# Designing a minibinder for ubiquitin-related modifier 1

The target is ubiquitin-related modifier 1 from *Encephalitozoon cuniculi*.

Target sequence: MKFRFNGASNVELNNREIELTREEVEGSSIATVGDALRYLFGKYAETRDSFFDHHGELVHGTICIINKMDWEILEKERSPVKHGDHIVLISTIHGG

Starting binder: GKKEVLREFRELLDILRKEFKKLEKKYNVEIRSALYDLSDDDDDDDDIRLVPRIFPEEVGGRRVIPIVLLFADKNNEVFGVMVITIRRLKQ

Predicted structure:
């Protein structure tokens, strides 16, 4: 499972790809986008300032693209995911 | 194709950025903009869908208005995202 980022206030994050291994995905019982985001928040503190509030929830207005599909036409946080999926997070409040 | 559409909107955005600077001064706002290319190397002549989104939010005590345009193909696969964000300057 791979995460890419755009519009982050941390410029280094915008050039980075975070990859979760099959063992991480299955070992942490990641089954939905919501599960994957909670794992990202917990393990990768560098993502928090741009994409998460102080409660660990994704900031409103963040664009989430799952395997090229906008999550708004899927089930958002409940959309199913697997270890081979690609997730793009785009911040709209820091963008530019 | 997809690459040409993104190129044309990037050129439009470059023009708009000059006008945004005038609006920033006039209305005491900050206007940020970006066009993110999510396309593969493969370029085809598919129908292009433009999906608008506006998310008024309050961040750090400031109202922020992101204006977003998603670029999708006939299969709803997103290949580009344009963001224009307007934020009121407090003082």
């Amino acid at each position: 499972m791979k995460f890419r980022f755009n519009g982050a206030s941390n410029v280094e994050l915008n050039n980075r790809e975070i990859e979760l291994t099959r063992e991480e995905v299955e070992g942490s019982s990641i089954a939905t986008v919501g599960d994957a985001l909670r794992y990202l928040f917990g393990k990768y503190a560098e993502t928090r300032d741009s994409f998460f509030d102080h409660h660990g929830e994704l900031v409103h207005g963040t664009i989430c693209i799952i395997n090229k599909m906008d999550w708004e036409i899927l089930e958002k946080e409940r959309s199913p995911v697997k270890h081979g999926d690609h997730i793009v997070l785009i911040s709209t409040i820091h963008g530019g | 194709g997809k690459k040409e559409v993104l190129r044309e909107f990037r050129e439009l955005l470059d023009i708009l950025r000059k006008e945004f600077k005038k609006l920033e001064k006039k209305y005491n706002v900050e206007i940020r903009s970006a066009l993110y290319d999510l396309s593969d190397d493969d370029d085809d002549d598919d129908d292009i869908r433009l999906v608008p989104r506006i998310f008024p939010e309050e961040v750090g005590g400031r109202r922020v208005i992101p204006i977003v345009l998603l670029f999708a193909d006939k299969n709803n696969e997103v290949f580009g995202v344009m963001v224009i964000t307007i934020r009121r300057l407090k003082q």

All structures and outcomes here are computed predictions, not measurements, and real binding may differ.

## Design 1

Problem: How does R32N+Y36L, in the binder's first strand, compare with the starting baseline?

Solution: It is predicted to bind worse. L36 keeps the tyrosine's contacts with target N6 and I90, but the shorter N32 loses arginine's hydrogen bond to the target H94 backbone. Either edit could be responsible.

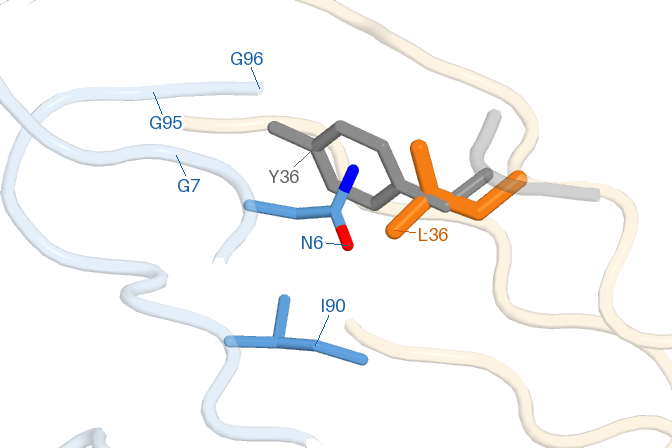
Y36L near target N6 and I90, with the old side chain gray, the new one orange and target residues blue. Only one of the repeated predictions is pictured each time, with dashes for its possible hydrogen bonds; the description keeps to bonds found in a majority of the models.

## Design 2

Problem: What does A34T+V83T do in the first and fifth strands?

Solution: Predicted binding is reduced. T34 reaches target G96, while T83 nearly loses valine's contact with target T92. Added polarity may suit these sites poorly, though neither edit is isolated.

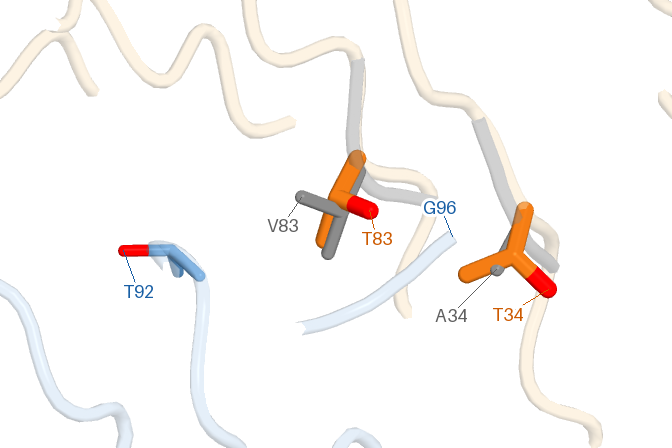
A34T+V83T with target T92 and G96.

## Design 3

Problem: How does the fourth strand respond to P66G+L70Y?

Solution: The pair is predicted to weaken binding. Y70 adds contact with target I63 and hydrogen-bonds to target D70, but G66 lets go of target T92. Binder N76 and T85 also lose interactions, perhaps because flexible glycine loosens the sheet.

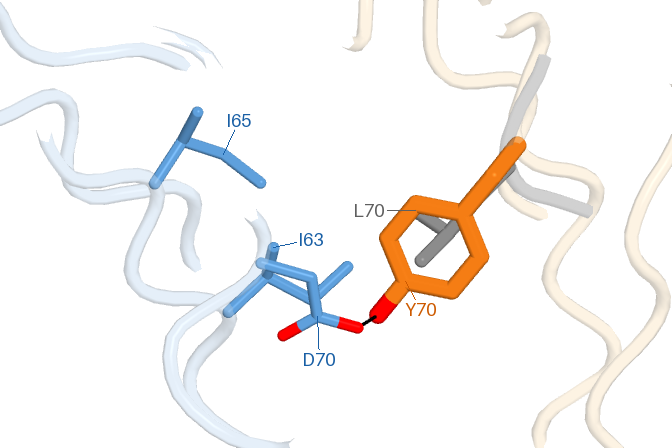
L70Y beside target I63, I65 and D70.

## Design 4

Problem: What follows from Y36S+R53M in the first two strands?

Solution: This is expected to be a far weaker binder. Serine gives up the ring's packing against target N6 and I90, and neutral methionine forfeits the salt bridge to target D70. Both losses plausibly contribute.

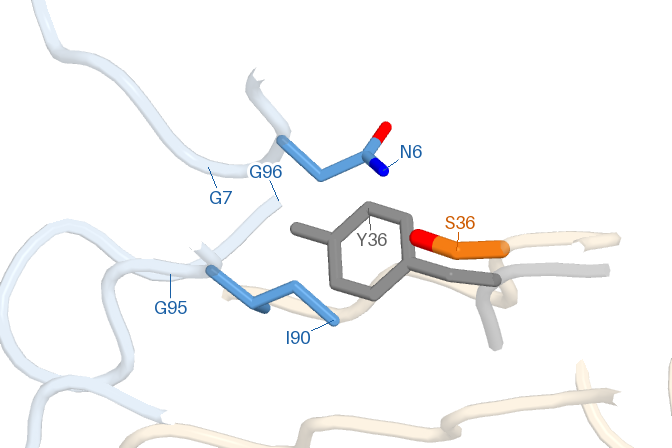
Y36S near target N6, G7 and I90.

## Design 5

Problem: How does A34V+L38I, in the first strand and following loop, fare?

Solution: Predicted binding is essentially unchanged. V34 settles against target G96 and I38 against target I65, but this extra nonpolar contact brings no evident benefit. The starting binder remains the baseline.

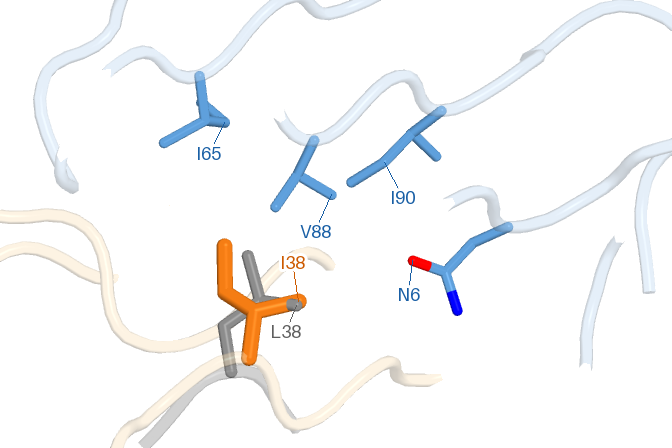
L38I among target N6, I65, V88 and I90.

## Design 6

Problem: What happens when V68Y+V78L enlarges a strand residue and a loop residue?

Solution: The design is predicted to bind worse. Y68 hydrogen-bonds to the target G61 backbone and L78 reaches target D70, yet binder R32, L70 and V83 lose interactions. The added bulk may displace them.

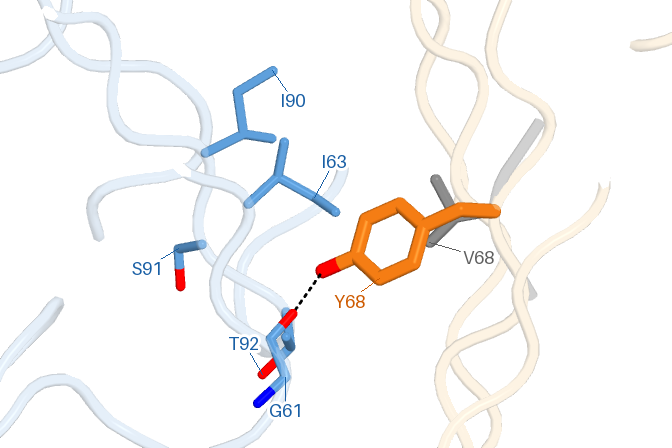
V68Y with target G61, I63 and T92.

## Design 7

Problem: What is the effect of R32Q+F55L, at a strand site and a loop site?

Solution: Predicted binding holds about level. Q32 loses the hydrogen bond to target H94, suggesting that bond is dispensable. However, L55 adds contact with target T92 and binder P56 meets target H60, which could compensate.

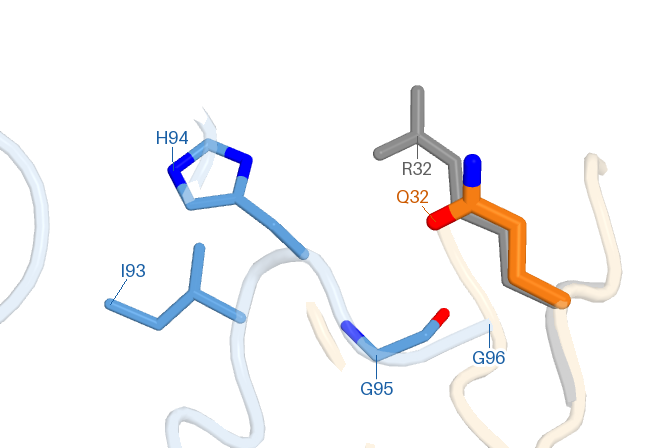
R32Q alongside target H94, G95 and G96.

## Design 8

Problem: How does V68L+V78M, which lengthens two hydrophobic side chains, compare?

Solution: It is predicted to diminish binding. L68 adds contact with target T92, and M78 spreads onto target K68 and D70, while binder L70 loses target D70. As in design 6, crowding is a possible cause.

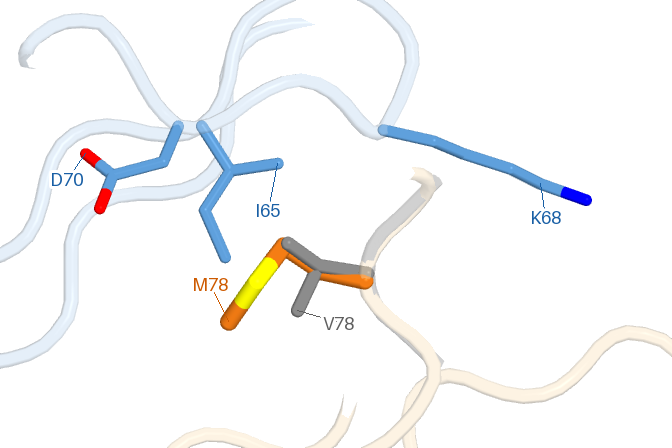
V78M beside target I65, K68 and D70.

## Design 9

Problem: What does V59L+V68L do in the third and fourth strands?

Solution: Predicted binding is reduced. Binder residue 59 trades target I93 for H60, and L68 again touches target I63 and T92. Every design enlarging residue 68 has fared worse, suggesting limited room, though each carries a second edit.

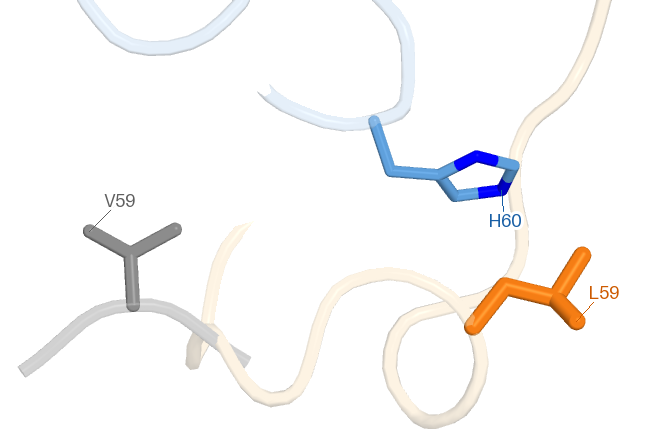
V59L near target H60, with the old binder overlaid on the new pose.

## Design 10

Problem: How does R32E+V78L, which includes a charge reversal, fare?

Solution: It is expected to bind about equally well. E32 retains contact with target G95 only. L78 keeps its backbone hydrogen bond with target K68 and contacts target D70, which binder L70 loses. This tolerance points toward residue 68 as the likelier problem in designs 6 and 8.

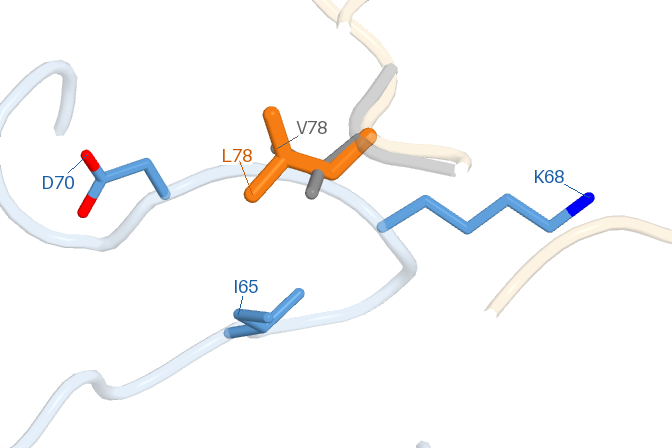
V78L with target I65, K68 and D70.

## Design 11

Problem: What comes of R32H+D40E, which lengthens an acidic loop residue?

Solution: Predicted binding hardly changes. H32 lacks the hydrogen bond to target H94, and E40 loses the salt bridge to target K68 despite keeping its charge. Neither interaction appears essential.

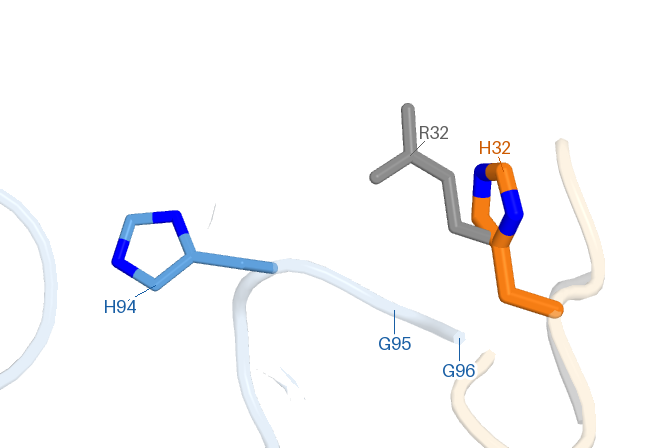
R32H near target H94, G95 and G96.

## Design 12

Problem: What happens when F55Y+V68P adds a loop hydroxyl and a strand proline?

Solution: The design is predicted to bind much like the baseline. Y55 hydrogen-bonds to the target G61 backbone, while compact P68 only grazes target I63. The edits may each be neutral or may cancel out.

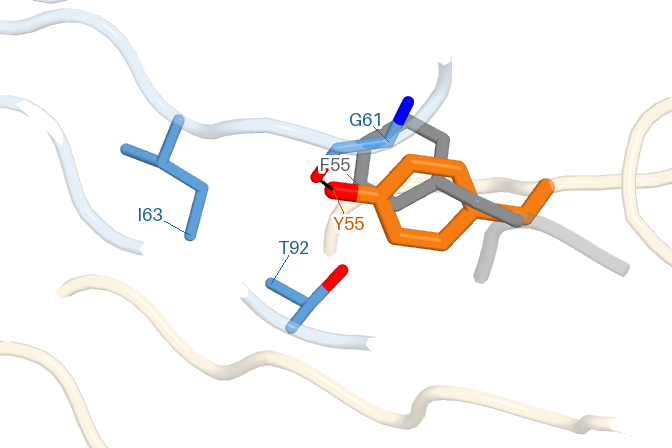
F55Y beside target G61, I63 and T92.

## Design 13

Problem: How does replacing two rings through F55E+P66A affect the binder?

Solution: Predicted binding is about the same, so the baseline is still the starting binder. E55 stays against target G61 and A66 against target T92. Unlike glycine, alanine apparently offers enough side chain to preserve that contact.

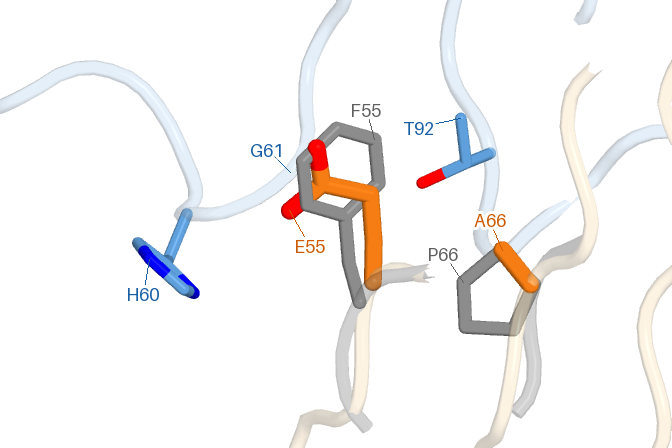
F55E+P66A with target H60, G61 and T92.

## Design 14

Problem: What does F55Y+E57V do where a loop enters the third strand?

Solution: It is predicted to boost binding and becomes the baseline. Y55 lies across target H60, G61 and I63, and V57 rests against target H60, which glutamate only brushed. Broader packing probably helps, but neither edit can take sole credit.

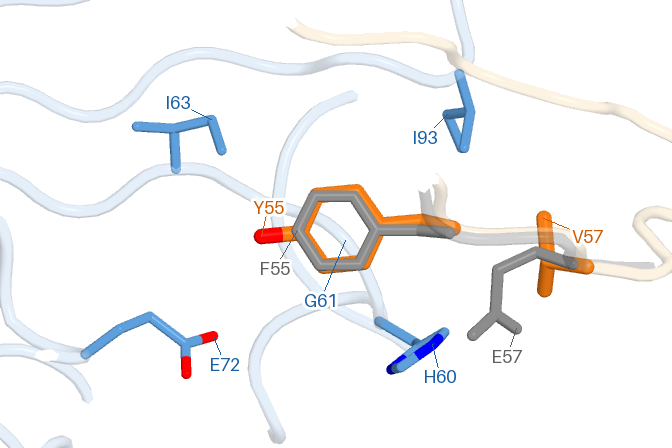
F55Y+E57V among target H60, G61, I63, E72 and I93.

## Design 15

Problem: How does P56K+P66G, replacing a loop proline and a strand proline, compare with the new baseline?

Solution: A weaker binder is expected. K56 scarcely reaches target H60, and G66 loses target T92. Binder Y55 shifts from target H60 to T92, and binder R53 loses the baseline's salt bridge to target E72. With design 3, this casts suspicion on glycine at 66.

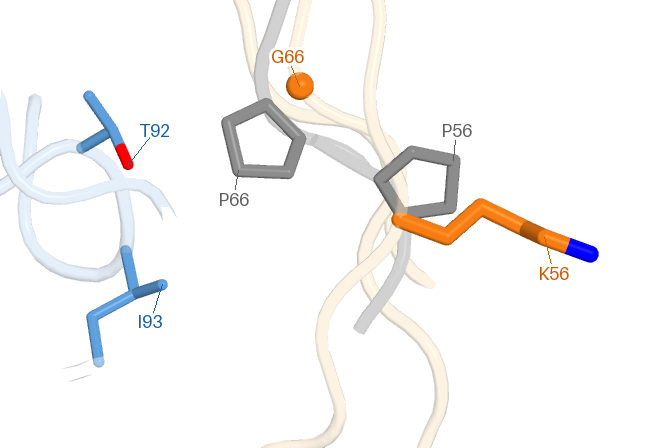
P56K+P66G with target T92 and I93.

## Design 16

Problem: What results from R53K+V57N in the second and third strands?

Solution: Predicted binding is improved, and both edits enter the baseline. K53 preserves the salt bridges to target D70 and E72, while N57 only skims target H60, where valine had packed. These contacts do not explain the gain.

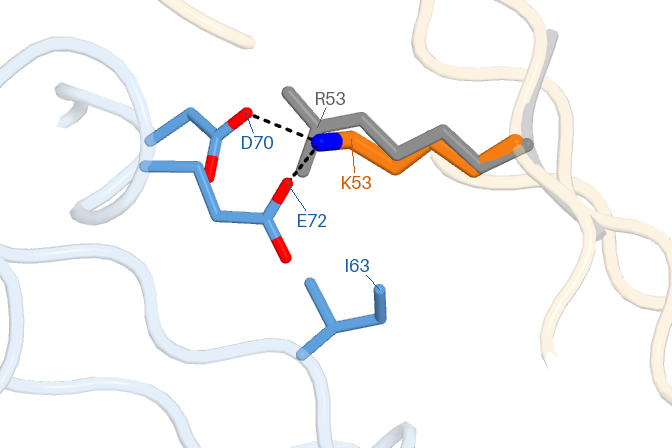
R53K near target I63, D70 and E72.

## Design 17

Problem: How does L38A+K53H, in a loop and the second strand, fare?

Solution: It is predicted to bind far worse. Histidine, shorter and mostly neutral, loses the salt bridges to target D70 and E72. A38 sheds only faint contacts, and binder Y55 leaves target I63. As in design 4, lost charge is a likely cause, though not isolated.

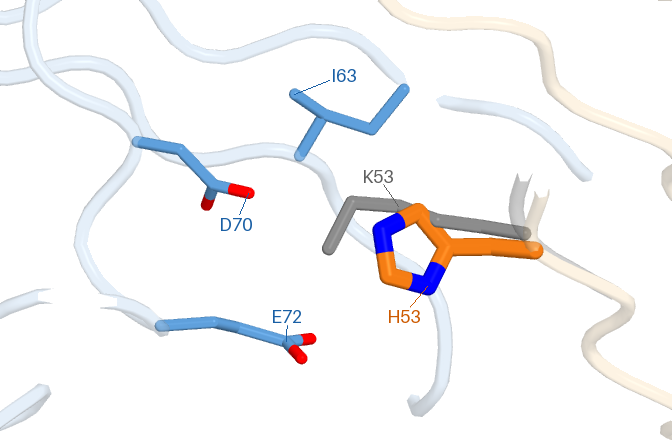
K53H beside target I63, D70 and E72.

## What the target wants

The best overall is design 16, which carries R53K+F55Y+E57N relative to the start and is predicted to bind far better than it, with a confidently modelled interface.

Final binder: GKKEVLREFRELLDILRKEFKKLEKKYNVEIRSALYDLSDDDDDDDDIRLVPKIYPNEVGGRRVIPIVLLFADKNNEVFGVMVITIRRLKQ

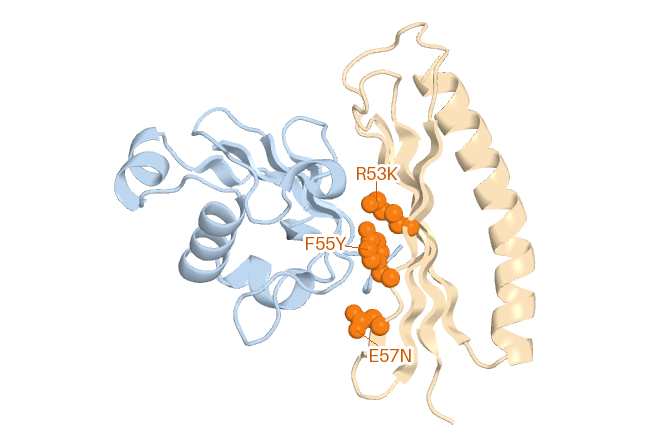
The final complex, with the target pale blue, the binder pale orange and side chains differing from the start as orange spheres.

The predictions most clearly favor a long, positive side chain at binder position 53, facing target D70 and E72. Both large setbacks include removal of that charge. They also favor binder Y55, which in the final model covers target H60, G61 and I63 and hydrogen-bonds to target E72, together with an uncharged residue at binder position 57.

Binder Y36, V59, P66, V68, V78, V81 and V83 supply packing against a surface that includes target I63, I65, I90, T92 and I93. Here the predictions favor keeping the aromatic ring at 36, proline or alanine at 66, a compact residue at 68 and valine at 83. Binder position 32 appears more permissive.

Since all edits come in pairs, these preferences are inferences. On that basis, the predictions favor avoiding a neutral residue at binder position 53, glycine at 66 and added bulk at 68, even when that bulk creates new contacts.